Student: Which surface does the binder cover on this target, an LprI family lysozyme inhibitor protein from Flavobacterium?

Tutor: A helical face mixing aromatic, aliphatic and charged side chains. The structures and binding changes we discuss are all computed, not measured.

Student: The target sequence is MSAQTQAEMNKSAYEDFKKADAELNRYYKKIIDVLDVNEKQLMVKAQKDWLKFRDSHCNFEIEQYKGGSISPLIFSTCLTERTNARIEDFKTILQDMNK

The binder, a nanobody numbered sequentially rather than by an antibody scheme, starts as QVQLQESGGGLVQAGGSLRLSCAASGRLLYIFDMGWYRQAPGKERELVATITSSGFTDYADSVRGRFTIARDNAKNTVYLQMNSLNPEDTAVYYCNAEAFDFEEGGFEDYWGQGTQVTVSS

The predicted pose of the binder on its target:
């Protein structure tokens, strides 16, 4: 396996993030589709706040790498890590709704 | 519902500059990628520039080095700084955003109505 350039690693990490984001949104849709109006409003607000947190947190994490070519890799990796954690939250929510 | 509103187009002499803006409004909560496309009379719409939610940019070869895309995620706004304009840049410029609809749970592409840029020789 040949070594990847920094640009190739950055792009691959971003693509991984896009995959995780798509998976999260699939779970989100499953939840939203079965909520009543009041519950839906609460979940929409929760997800809005979570997205703000994700972006703020990951921007904080890359501050120490500012100006470096690795910064996009760290950012995309952070986004993926936060997104995977949120997916687990949604899986728990779906399991509880099925009880 | 997402609405995209372009502004900043107009008539400019060759060698001049323009700055396009596109603001997303409505109850839209998460915008992934944003970009600018253009369509000259009798031609197909073509990509000009894109910018990802993480800030990565890409440009058509014909504008690289002359145009700069930027976004302000807090304002859901994307900008296109166009320098060293030439008559070949004359077109209707369209803003595009890929956005997730939190209420419907789906991705959609949204398009502005377009803003005319005319570069005179």

Do S54Y in its CDR2 and G105D in its CDR3 raise binding?

Tutor: The starting design has no reliable pose, so neither old residue has known contacts. The pair lowers predicted binding, and the variant cannot be placed confidently either.

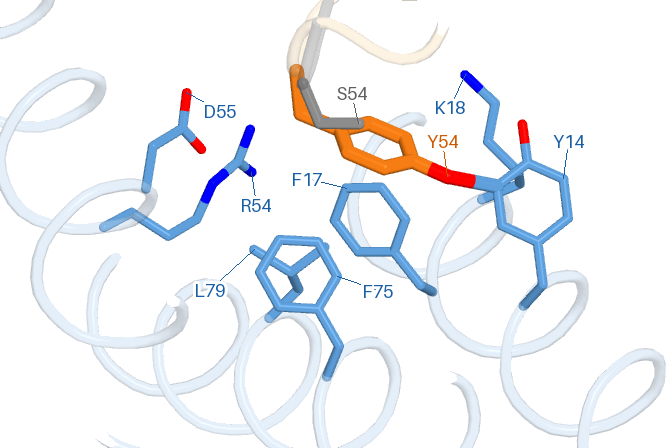
S54Y near target Y14, F17 and F75, with the old side chain gray, the new one orange and target residues blue. In every panel, a dashed line is a polar contact in that particular model; a bond that most other predictions lack is treated as absent in the text.

Student: Where does a variant with F102W and E104R, both in CDR3, land relative to the baseline?

Tutor: Below it, in the prediction. It enlarges a ring and reverses a charge, but without a trustworthy pose there are no contacts to explain the drop.

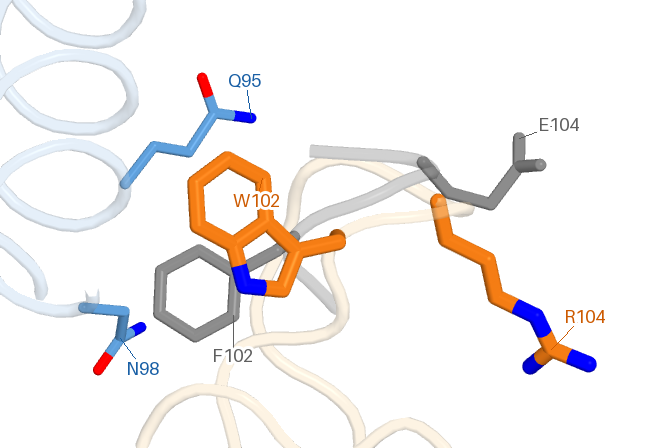
F102W and E104R with target Q95 and N98, the old binder overlaid on the new pose.

Student: How about F100M with G105R in the same loop: helps, hurts or neutral?

Tutor: It hurts predicted binding. With a flexible methionine replacing the ring and arginine replacing glycine, the placement is still uncertain.

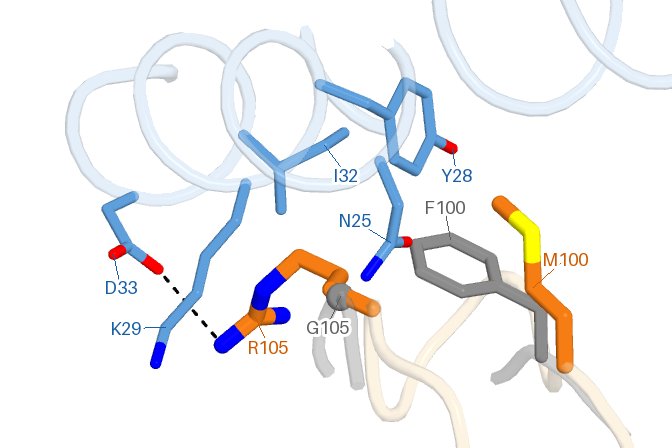
F100M and G105R near target N25, Y28, K29 and I32.

Student: How would you rate D33L in CDR1 together with E104R?

Tutor: Harmful, the model suggests. Both remove a negative charge, but no dependable pose shows whether that matters.

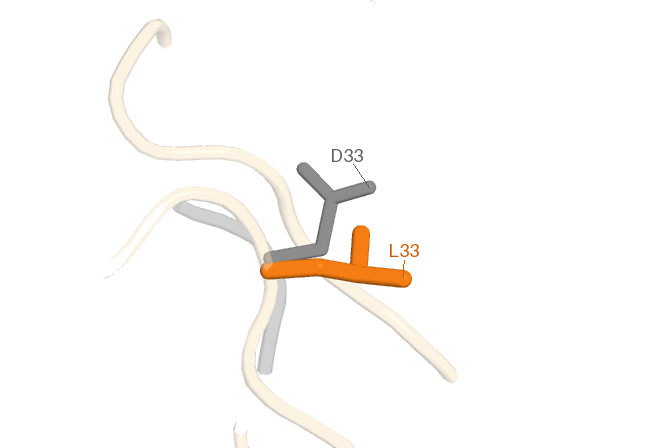
D33L in an overlay of the old binder on the new pose, with no target residue close enough to draw.

Student: What does S54K alone do to binding strength?

Tutor: Predicted strength is about unchanged, and the pose stays unresolved. The starting design remains the baseline.

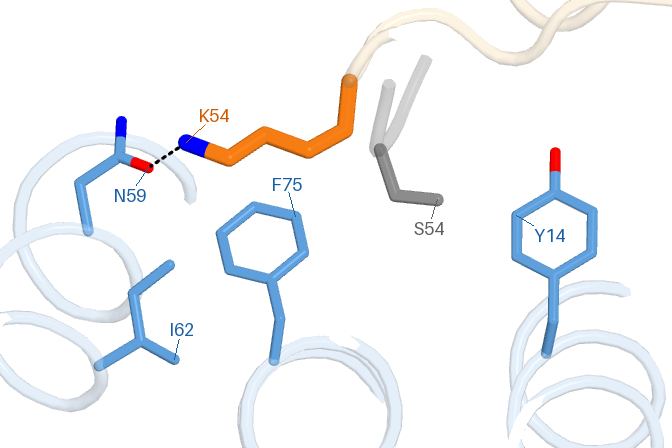
S54K near target Y14, N59, I62 and F75.

Student: Could F32Y in CDR1 and F100Y in CDR3 boost binding?

Tutor: Yes, predicted binding rises, and both are carried forward. A credible pose now appears. Binder Y32 rests against target F17 and D21 and hydrogen bonds to D21 and N25, while binder Y100 lies against target N25 and Y28.

Tyrosine keeps phenylalanine's ring and adds a hydroxyl, which plausibly suits a patch where aromatic and polar residues sit together. The two arrive together, so neither gets sole credit.

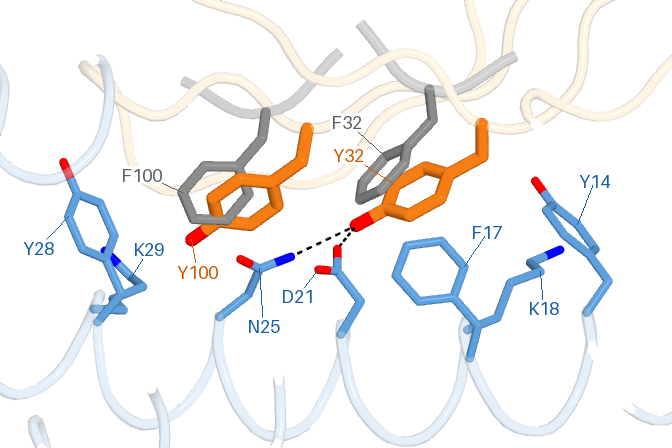
F32Y and F100Y with target F17, D21, N25 and Y28.

Student: In this baseline, binder S54 touches target P72 and hydrogen bonds to S76. Does S54V raise binding?

Tutor: It does in the model, and it is kept. Valine gives up the hydrogen bond and settles against target Y14, F75 and L79. Elsewhere, binder Y30 gains a hydrogen bond to target R54. The likely reason for the gain is that a compact nonpolar side chain fills this hydrophobic patch better than serine. The earlier tyrosine and lysine had no reliable pose, so they say little about it.

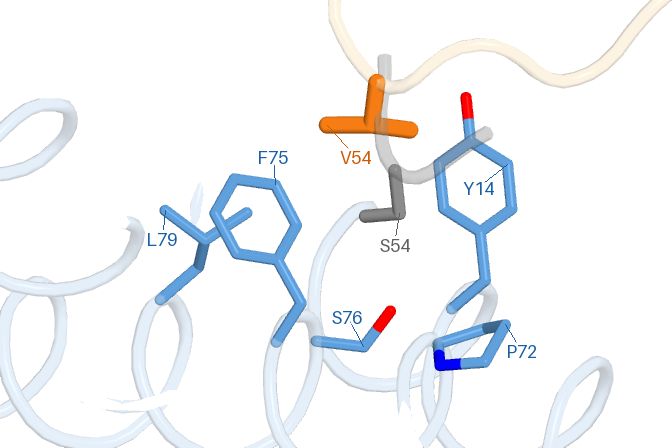
S54V among target Y14, P72, F75, S76 and L79.

Student: Binder Y32 contacts and hydrogen bonds to target D21. Binder F102 lies against target Y28, V44, Q47, K48 and L51, its backbone bonded to Y28. Where does Y32R with F102I land?

Tutor: Below the baseline, as computed. R32 forms a salt bridge with target D21 but also presses against the like-charged K18. I102 keeps the backbone bond but loses its packing on target Y28 and Q47. Binder D33 gains bonds to target Y14 and K18, while binder E104 loses its backbone bond to K29. Charge repulsion, poorer packing or both may outweigh the gains.

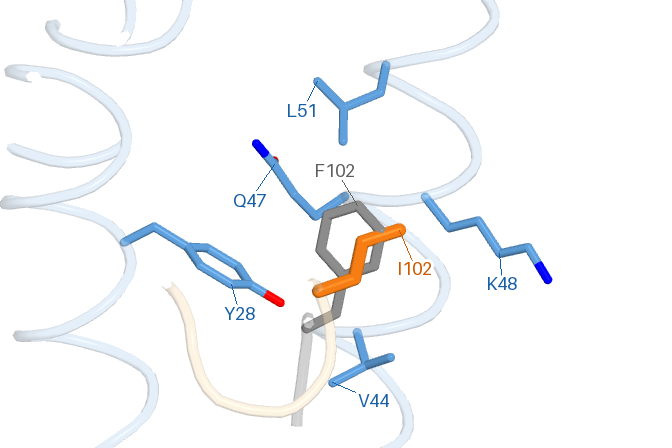
F102I with target Y28, V44, Q47, K48 and L51.

Student: Binder Y100 sits against target N25 and Y28, and F102 fills the patch we just described. Do Y100N and F102Y help or hurt?

Tutor: They hurt, by the prediction. Both new residues hydrogen bond to target D21, but N100 no longer reaches Y28, and Y102 leaves V44 and K48. Binder D33 and E104 change partners as in the previous variant. Perhaps the added polar bonds, which must compete with water, do not repay the lost packing.

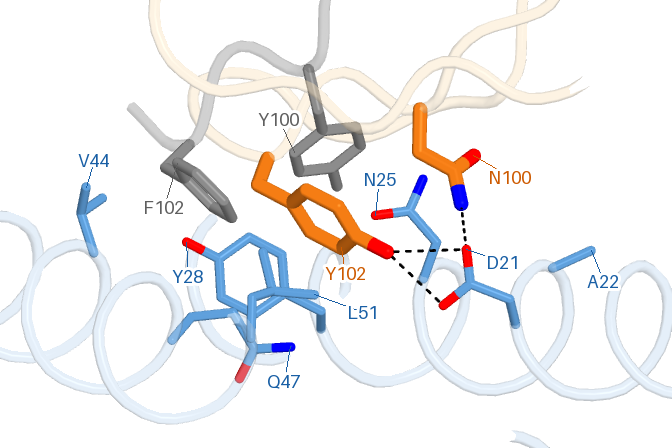
Y100N and F102Y near target D21, N25, Y28 and L51.

Student: Binder G105 only grazes target K29 and I32. How do you rate G105R combined with Y100H, which replaces that ring on N25 and Y28?

Tutor: Harmful, most likely, according to the model. H100 hydrogen bonds to target D21 and N25 but loses Y28, and R105 merely brushes K29. The pose shifts: binder Y32 and D33 gain contacts, while Y30 and E104 lose their hydrogen bonds. As with asparagine, giving up target Y28 may be costly, though the arginine could share the blame.

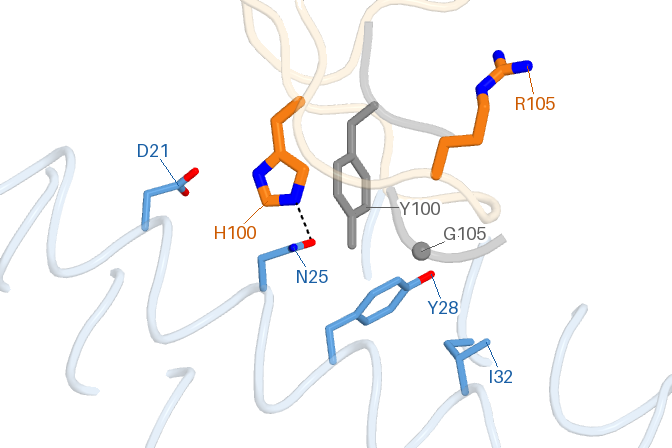
Y100H and G105R with target D21, N25, Y28 and I32.

Student: Binder L28, in CDR1, scarcely reaches target K48, and F102 still spans target Y28, V44, Q47, K48 and L51. What is the impact of L28E with F102L?

Tutor: Predicted binding strength increases, and both join the baseline. Binder E28 rests on target V44. L102 keeps the backbone bond and all of phenylalanine's partners except V44. Binder F56 gains contact with target N10, while Y30 loses its bond to R54.

Leucine branches farther from the backbone than isoleucine, which may help it stay against target Y28, and glutamate may suit the neighbourhood of the positive K48. Their contributions cannot be separated.

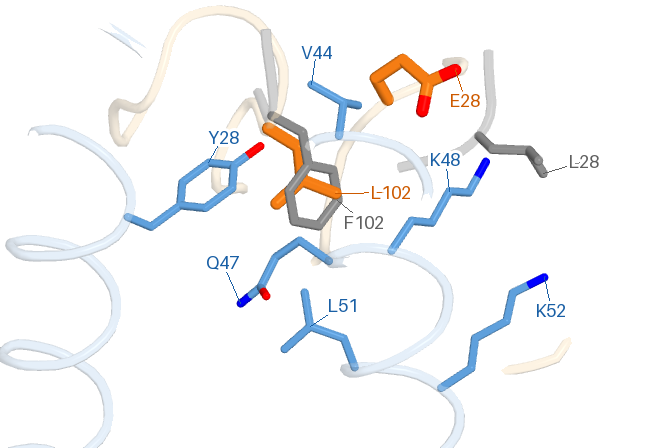
L28E and F102L with target Y28, V44, K48 and L51.

Student: In CDR2, binder S53 has no stable partner, and F56 lies on target N10, Y14 and P72. Could S53L with F56L boost binding?

Tutor: Yes, the model expects a boost, and both are retained. L53 reaches target F17, and L56 keeps the partners phenylalanine had. Binder Y32 also packs against F17, D33 hydrogen bonds to target Y14, and Y30 regains R54, although Y100 loses a bond to the backbone of target N25. Covering F17 with nonpolar surface is a plausible explanation, but neither substitution is tested alone.

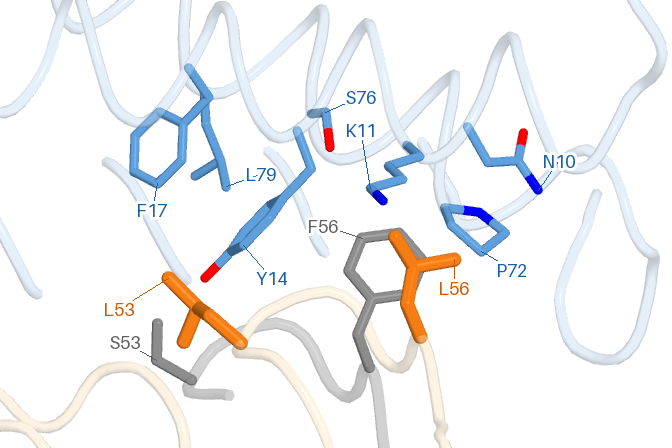
S53L and F56L near target N10, Y14, F17 and P72.

Student: Binder L56 now touches target N10, Y14 and P72. Does L56I raise binding?

Tutor: It doesn't; predicted binding is flat, so leucine stays. Isoleucine keeps those contacts and adds target K11. This spot seems to accept either shape of aliphatic side chain.

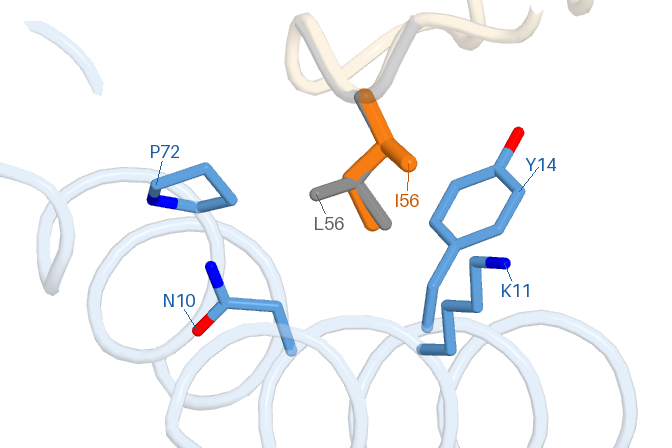
L56I with target N10, K11, Y14 and P72.

Student: Binder V54 rests on target Y14 and F75. L102 contacts target Y28, K48 and L51 and keeps its backbone bond. Where does V54N with L102Y land?

Tutor: Far below the baseline in the prediction. N54 still touches Y14 and F75, and adds hydrogen bonds to target S76 and the backbone of P72. Y102 trades K48 for Q47. Binder L53 gains a backbone bond to target Y14, but L56 loses its packing there.

Placing polar groups in largely nonpolar patches may cost more than the new bonds return. That fits valine's advantage over serine and the earlier decline with Y102, but the contacts do not clearly explain so large a drop.

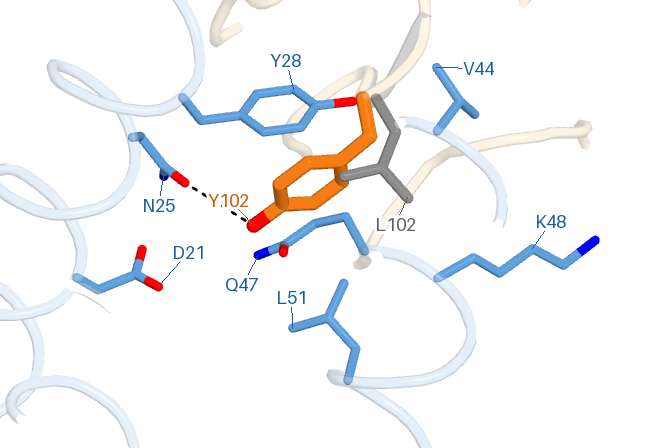
L102Y near target Y28, Q47, K48 and L51.

Student: Binder E104 bonds through its backbone to target K29, and G105 just skims K29 and I32. Are E104Q and G105W helpful, harmful or neutral?

Tutor: They are predicted to hurt. W105 lies against target Y28, K29 and I32 and hydrogen bonds to Y28, but Q104 has no lasting contact, and binder E103 loses its backbone bond to target K40. Binder E28 moves from target V44 to K48, and F107 gains N25. Replacing flexible glycine with a bulky ring may disturb the loop's backbone bonds, though the lost charge could also matter.

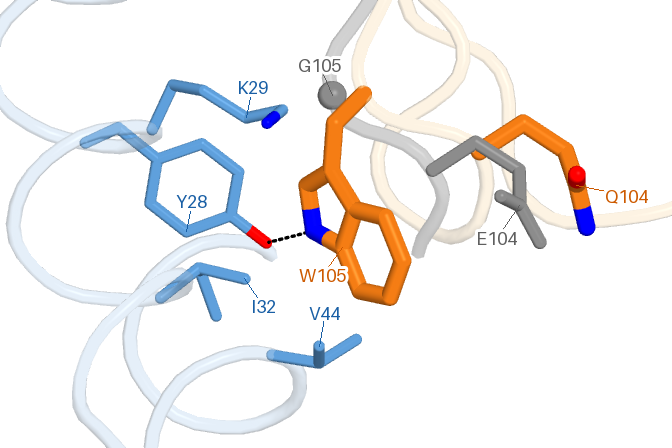
E104Q and G105W with target Y28, K29, I32 and V44.

Student: Binder F107, in CDR3, makes only glancing contact with target D21 and N25. How would you rate F107S?

Tutor: Neutral, as modelled, and it is not adopted. Serine makes no persistent contact, which suggests the ring contributes little to the interface.

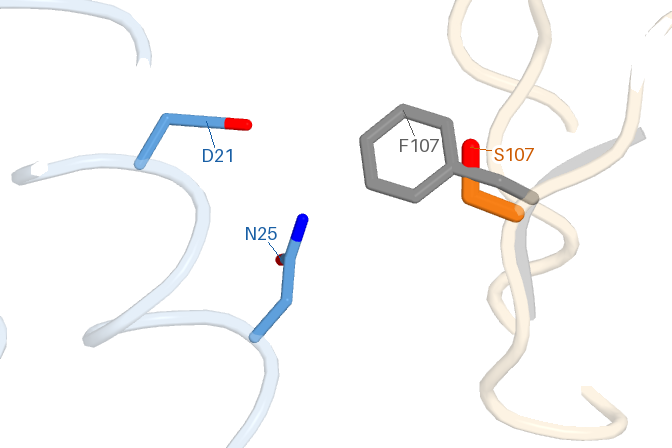
F107S near target D21 and N25.

Student: Binder E104 has that backbone bond to target K29, and E108 has no regular partner. What do E104L and E108Y do to binding strength?

Tutor: Computed strength is essentially unaffected, so the baseline stands. L104 preserves the backbone bond, and Y108 stays off the target. A bond made by the main chain can survive a change of side chain, and neither negative charge appears essential.

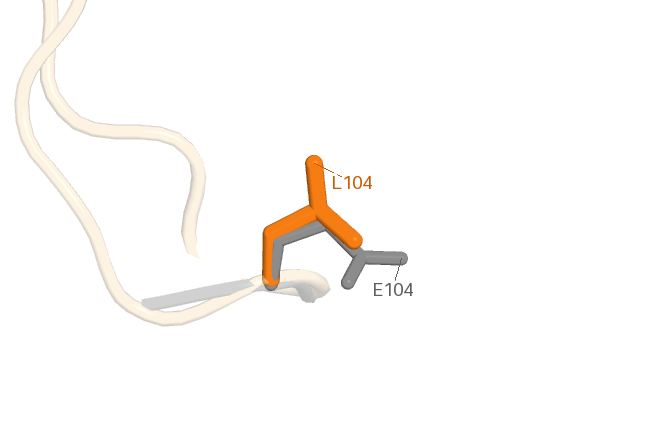
E104L, with no target residue close enough to draw.

Student: Which design is best overall?

Tutor: The one carrying L28E, F32Y, S53L, S54V, F56L, F100Y and F102L. Its predicted binding is far better than the start's, and its modelled interface is confident.

Its sequence is QVQLQESGGGLVQAGGSLRLSCAASGRELYIYDMGWYRQAPGKERELVATITLVGLTDYADSVRGRFTIARDNAKNTVYLQMNSLNPEDTAVYYCNAEAYDLEEGGFEDYWGQGTQVTVSS

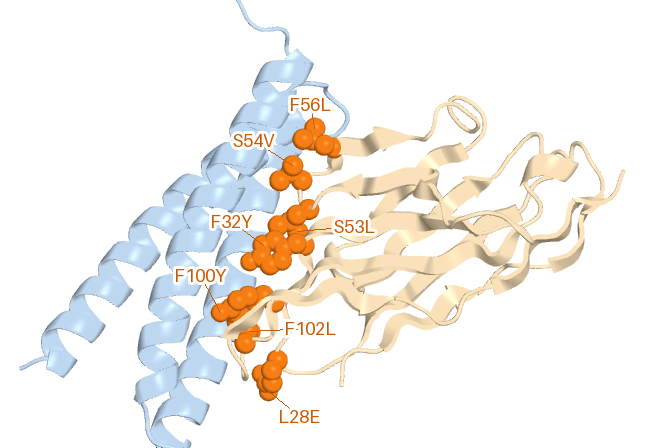
The final complex, with the target pale blue, the binder pale orange and the substituted side chains as orange spheres.

Student: So what does this target want from a binder?

Tutor: The predictions favor aliphatic side chains in CDR2: leucine at 53 against target F17, valine at 54 against Y14 and F75, and leucine or isoleucine at 56 against N10, Y14 and P72. They favor tyrosine at binder 32, over target F17 and D21, and at binder 100, over N25 and Y28, with leucine at 102 against target Y28, K48 and L51.

Polar contacts complete the modelled interface. Binder E28 forms a salt bridge with target K48, Y30 hydrogen bonds to R54 and D55, and D33 bonds to Y14. The backbones of binder 102, 103 and 104 bond to target Y28, K40 and K29, respectively. Binder 107 and 108 appear to matter little.

The predictions argue against arginine at binder 32, beside target K18, smaller polar residues at 100, asparagine at 54, tyrosine at 102 and bulk at 105, although each of these warnings comes from paired substitutions. Above all, they favor preserving nonpolar packing over trading it for extra hydrogen bonds.